# Mutating a minibinder against a bacterial glutaredoxin family protein

The target was a bacterial glutaredoxin family protein, from a group of small proteins known for thiol-disulfide chemistry. The site ran from its cysteine-bearing loop across neighbouring loops, a strand and adjoining helices. The starting design was an 85-residue minibinder with three helices.

Target sequence: MAQVTVYHQPGCAPCHAVMEYLSRHNVPFTEKNIRTDAQALQELIGLGYSATPVTRIDDQVVLGFDPARLESALRNAGLLS

Starting binder: GIVEELKDEHLEAMDAVNADEDEKEKNYVDIEGAKLIVEYLVEKAKEKVDDPEDEEAVRAEVRKTLKKLVDNIKKELAERKAARG

All structures and binding outcomes here were computed, and none was measured. Each mutation was made in the binder and compared with the parent sequence, meaning the best design up to that point.

## 1. A16→E

With A16→E introduced, the binder's predicted affinity for the target held steady. Neither alanine nor glutamate at this helix 1 position made a lasting contact with the target, so the added charge apparently had nothing to attract or repel. The starting design remained the parent sequence.

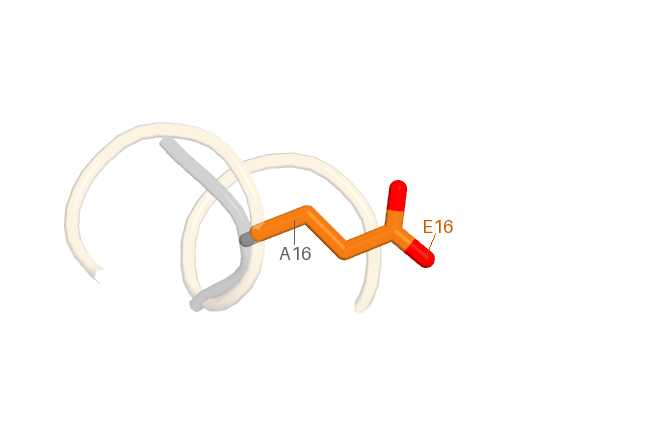
A16→E, with no target residue near enough to draw; close-ups show the old side chain in gray, the new one in orange and target residues in blue. Here and below, any dashes link polar atoms that lie close in one sampled model; the text counts only contacts that most of the models share.

## 2. Y40→H

For the Y40→H mutant, we'd expect binding on par with the parent sequence's. On helix 2, histidine lay against the target's Q42 and I45 just as tyrosine had, suggesting that a smaller ring could cover this patch adequately. Contacts elsewhere were both gained and lost, and the mutation was not kept.

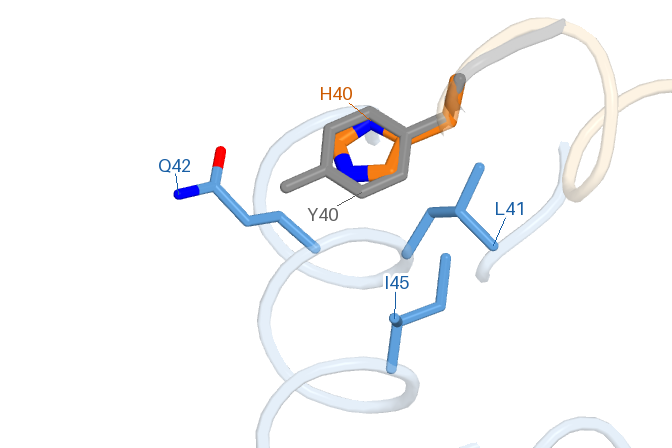
Y40→H beside the target's L41, Q42 and I45.

## 3. E32→N

Under E32→N, modelled binding was impaired. The glutamate, early in helix 2, had rested against the target's R35, whereas the asparagine reached that residue through a backbone hydrogen bond. The pose shifted, and the binder's Y28 left the target's Q9 for L63 and G64. Removing a long, acidic neighbour of the arginine may have loosened this edge of the interface. The parent sequence stayed.

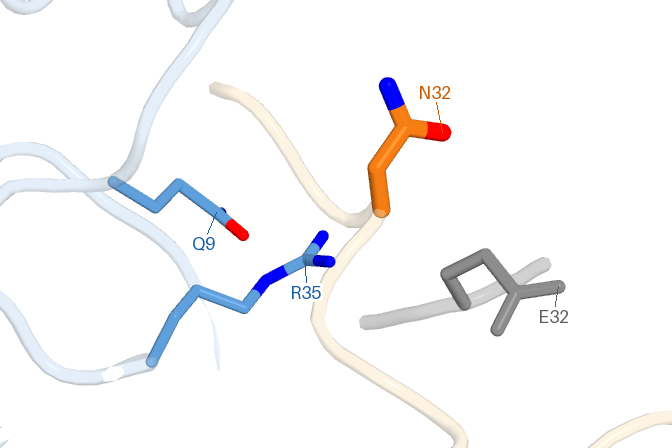
E32→N with the target's Q9 and R35, the old binder overlaid on the new pose.

## 4. I37→K

I37→K likely made a much looser binder than the parent sequence, and was dropped. Isoleucine on helix 2 had nestled against the target's I45 and S50. Lysine kept those contacts, reached the target's L41 and hydrogen-bonded to the S50 backbone, while the binder's N72 and I73 lost their packing with the target's Y49. Burying a charge beside hydrophobic residues probably cost far more than the hydrogen bond returned.

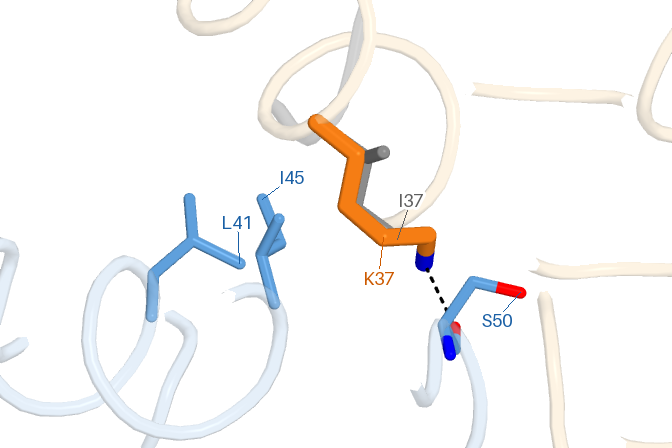
I37→K among the target's L41, I45 and S50.

## 5. D30→E

With D30→E introduced, computed affinity fell. The aspartate, in the loop just before helix 2, had formed a salt bridge with the target's R35. Glutamate lost that bridge and made a backbone hydrogen bond to the target's Q9. Since the charge was unchanged, the bridge seemed to depend on where the shorter side chain placed its carboxylate. Aspartate was retained.

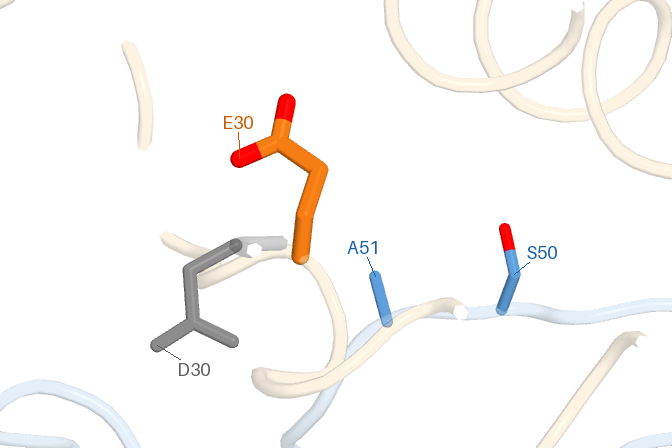
D30→E with the target's S50 and A51, the old binder superimposed on the new pose.

## 6. L69→Y

For L69→Y, we'd expect weaker binding than the parent sequence's. This helix 3 leucine had sat against the target's G48, Y49 and S50. Tyrosine kept G48 and S50 but lost Y49, as did the binder's nearby N72 and I73. Its polar hydroxyl may have been hard to accommodate here, disturbing how the helix met the target loop. Leucine stayed.

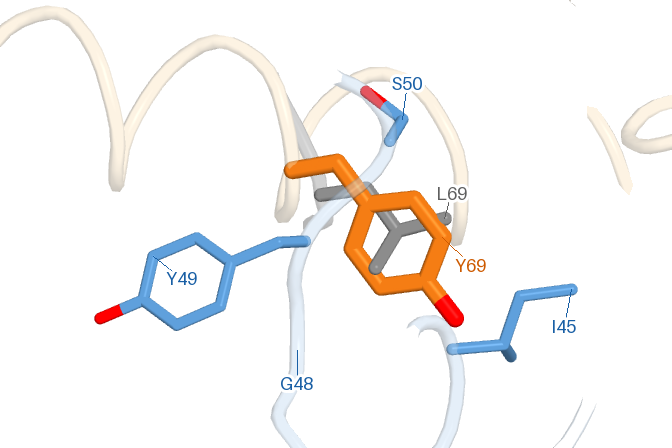
L69→Y next to the target's I45, G48, Y49 and S50.

## 7. Y28→D

Predicted binding under Y28→D was impaired. From the loop between helices 1 and 2, tyrosine had covered the target's Q9, G11 and C12, with hydrogen bonds involving backbone atoms to Q9, G11 and T52. Aspartate only grazed the target's P14, P53 and G64. A short, charged side chain presumably could neither replace the ring's surface nor hold the backbone in position. The mutant was discarded.

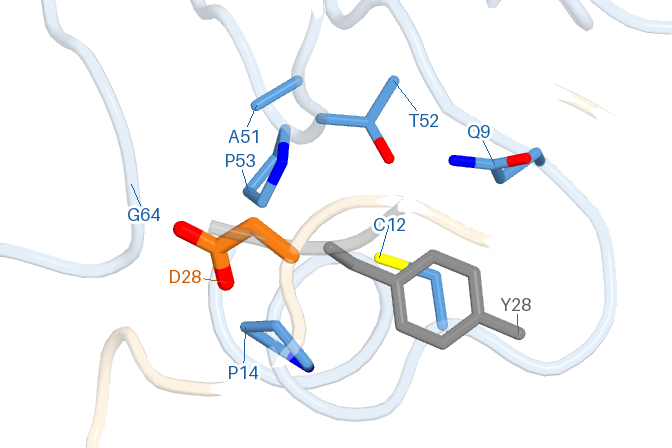
Y28→D with target residues including Q9, C12, P14 and T52.

## 8. D30→T

D30→T likely loosened binding relative to the parent sequence, and was set aside. Threonine hydrogen-bonded to the target's Q9, but the uncharged side chain could not form the salt bridge with the target's R35. Both replacements at this loop position had thus traded R35 for Q9, pointing to the bridge as the more valuable interaction.

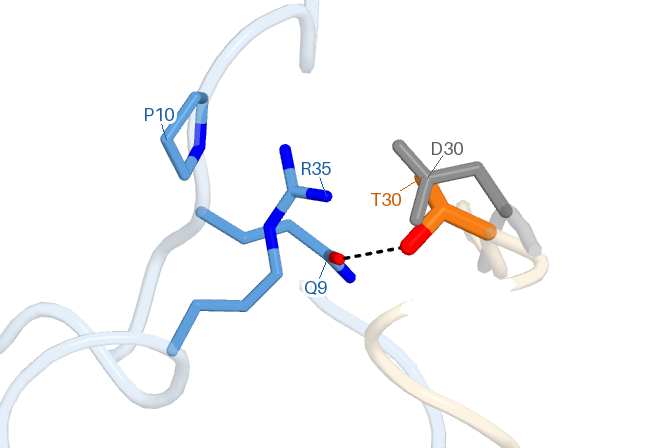
D30→T near the target's Q9, P10 and R35.

## 9. K24→P

With K24→P introduced, modelled affinity held steady. This loop lysine had merely brushed the target's P14 and F65, and proline made no persistent contact. There was apparently little to lose at this position, and stiffening it brought no evident benefit. The parent sequence was unchanged.

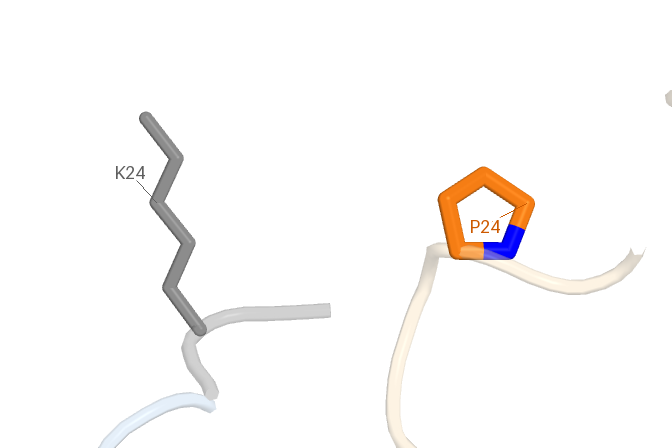
K24→P, with the old binder overlaid on the new pose and no target residue close enough to show.

## 10. I31→P

For the I31→P mutant, we'd expect stronger binding than the parent sequence's. Neither residue touched the target consistently, so direct contacts did not explain the gain. Position 31 began helix 2, where proline often fits well, and it may have steadied the neighbouring acidic residues. The binder's E32 gained a salt bridge with the target's R35, although the binder's E76 lost its bridge to the target's R69. This mutant became the parent sequence.

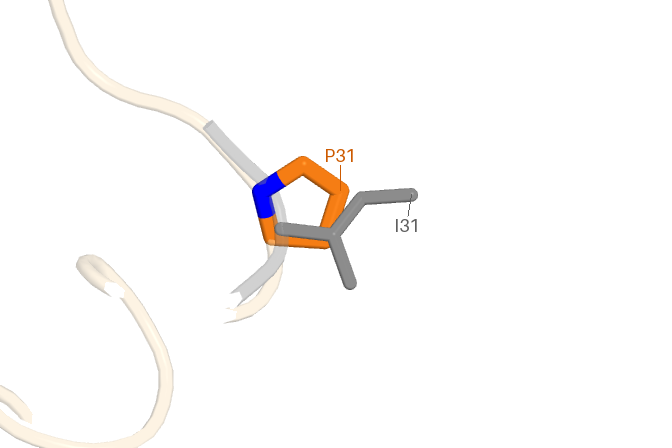
I31→P, with no target residue within drawing range.

## 11. L69→F

Computed binding under L69→F was preserved. Phenylalanine kept the leucine's contacts with the target's G48, Y49 and S50 and extended to I45. An aromatic ring could evidently fit, which suggested that tyrosine's hydroxyl had been the earlier problem, though the parent sequence had since changed. The extra contact brought no clear advantage, so leucine remained.

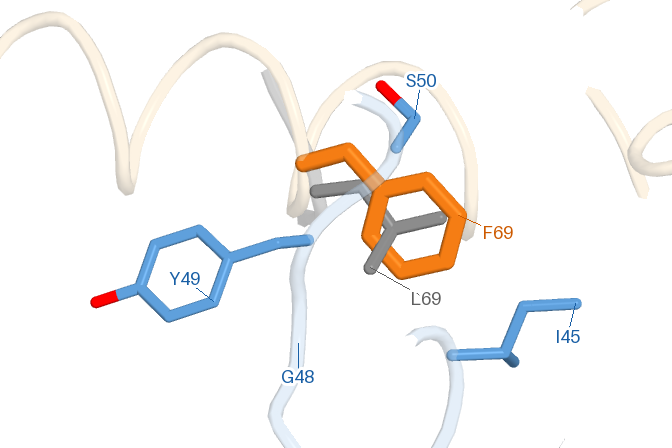
L69→F against the target's I45, G48, Y49 and S50.

## 12. I37→K

I37→K, now on the parent sequence carrying P31, likely made a far looser binder. Lysine again added a contact with the target's L41 and a hydrogen bond to the S50 backbone, while the binder's I73 lost touch with the target's Y49. The repeat supported the inference that the patch around the target's I45 tolerated charge poorly. Isoleucine was kept.

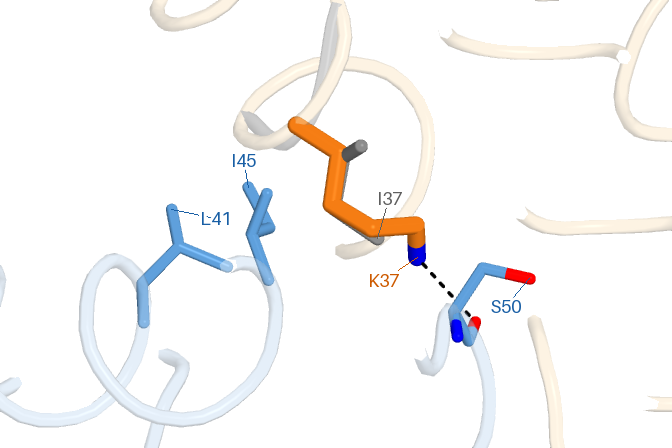
I37→K in the P31 background, with the target's L41, I45 and S50.

## 13. E76→Y

With E76→Y introduced, predicted affinity rose. The helix 3 glutamate had hydrogen-bonded to the target's Y49 and leaned on Y49 and L63. Tyrosine lay across the target's V62, L63 and R69, hydrogen-bonding to R69 and the L63 backbone. Its ring probably suited the hydrophobic strand better while still offering a polar tip.

Nearby, the binder's R80 gave up its hydrogen bond to the target's L63 backbone, and the binder's R84 gained a salt bridge with the target's D66. The mutation was carried forward alongside I31→P.

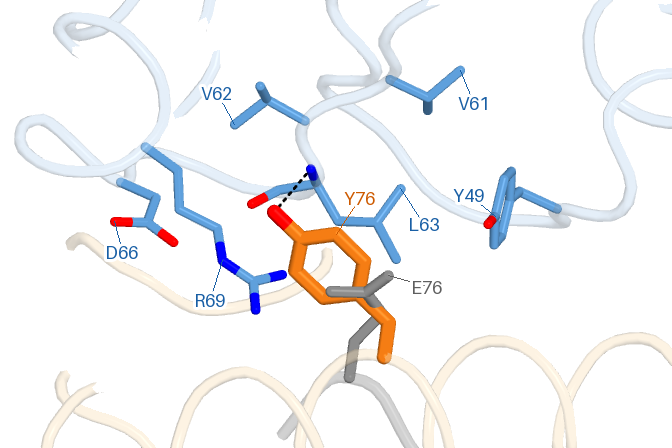
E76→Y with the target's Y49, V61, V62, L63, D66 and R69.

## 14. N27→P

For N27→P, we'd expect binding stronger than the parent sequence's. In that parent, the loop asparagine only skimmed the target's A51, T52, L63 and G64, whereas proline settled against L63. The binder's E25 also gained a main-chain hydrogen bond with the target's F65, and its Y28 reached the target's P14.

A nonpolar ring that also restrained the loop plausibly outweighed the losses on helix 3, which included the bond from Y76 to the target's R69 and the bridge from R80 to the target's D66. The new parent sequence carried N27→P/I31→P/E76→Y.

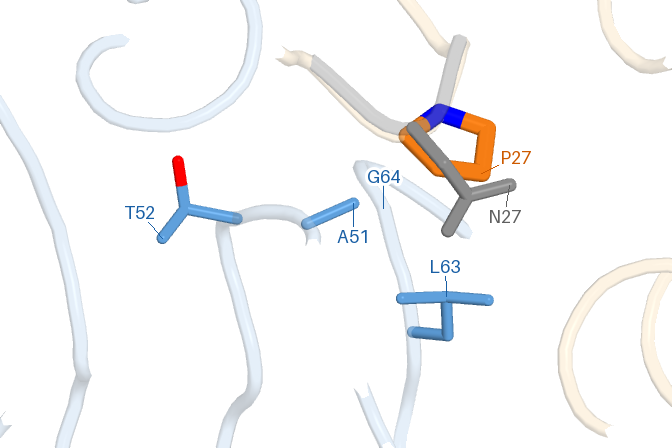
N27→P beside the target's A51, T52, L63 and G64.

## 15. K24→L

Modelled binding under K24→L was preserved. Lysine had made only glancing contact with the target's P14, A17 and F65, while leucine rested on A17. Together with the proline mutant, this suggested a tolerant position at the rim, where a small hydrophobic contact counted for little. The mutation was not adopted.

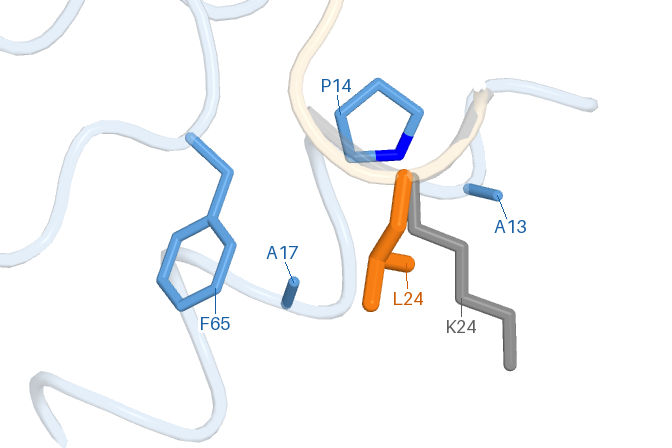
K24→L near the target's A13, P14, A17 and F65.

## 16. L69→F

L69→F, in this later background, likely left the binder neither tighter nor looser. Phenylalanine once more added the target's I45 to leucine's contacts with G48, Y49 and S50. The two hydrophobic side chains appeared roughly interchangeable on this loop, and the parent sequence stood.

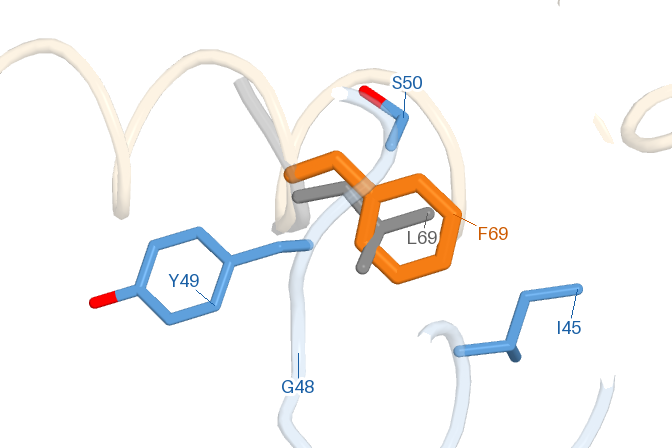
L69→F in the N27→P/I31→P/E76→Y background, with the target's I45, G48, Y49 and S50.

## 17. M14→K

With M14→K introduced, computed affinity fell. The helix 1 methionine had only lightly contacted the target's A51. Lysine hydrogen-bonded to the target's S50 backbone, but the binder's I37 lost its packing against the target's L41 and I45. As at position 37, a charge near S50 may have unsettled the hydrophobic contacts around it. Methionine stayed.

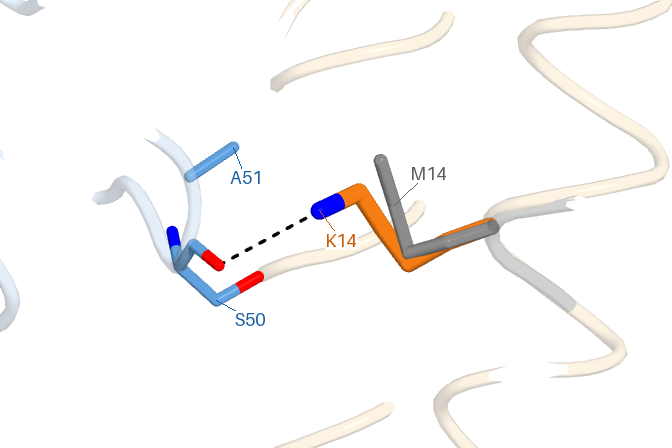
M14→K next to the target's S50 and A51.

## 18. V29→L

For V29→L, we'd expect binding on par with the parent sequence's. Both valine and leucine at this loop position made only faint contact with the target's Q9 and S50, so the extra carbon seemingly found little to fill. The mutation was not kept.

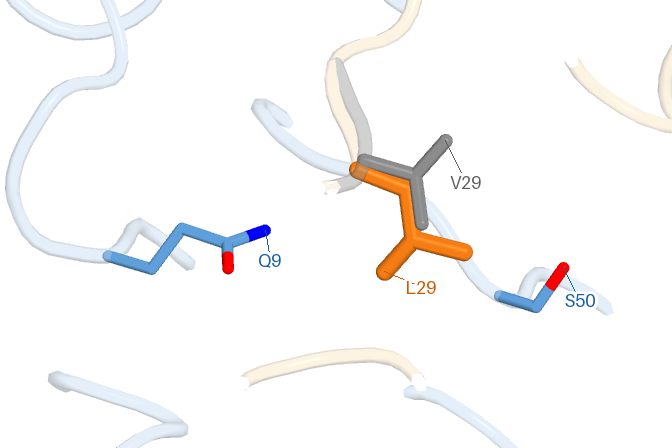
V29→L near the target's Q9 and S50.

## The best design and what this target wants

The best design was N27→P/I31→P/E76→Y. It had a confidently modelled interface and was predicted to bind far better than the starting design.

Final binder: GIVEELKDEHLEAMDAVNADEDEKEKPYVDPEGAKLIVEYLVEKAKEKVDDPEDEEAVRAEVRKTLKKLVDNIKKYLAERKAARG

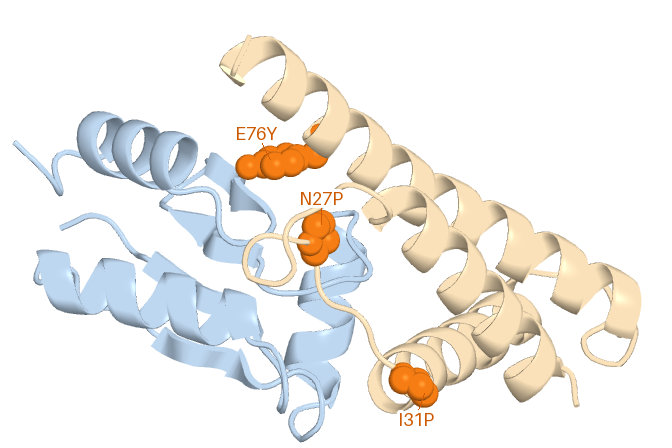
The whole final complex, with the target in pale blue, the binder in pale orange and side chains differing from the start as orange spheres.

The predictions favored a hydrophobic centre, with the binder's I37 against the target's L41, I45 and S50, and leucine or phenylalanine at binder position 69 over the target's G48 to S50. Tyrosine or histidine served at binder position 40. The target's L63 was well covered by the binder's P27, I73 and Y76, the last combining a ring with hydrogen bonding.

Around the binder's loop, they favored Y28 over the target's cysteine-bearing loop, D30 paired with the target's R35, glutamate over asparagine at 32, and proline to begin helix 2. Binder positions 16, 24 and 29 accepted the replacements tried without benefit.

The changes they disfavored were lysine at binder positions 14 and especially 37, tyrosine at 69, aspartate at 28, and glutamate or threonine at 30. In these models, a new hydrogen bond did not make up for a lost salt bridge or a charge placed in the hydrophobic centre.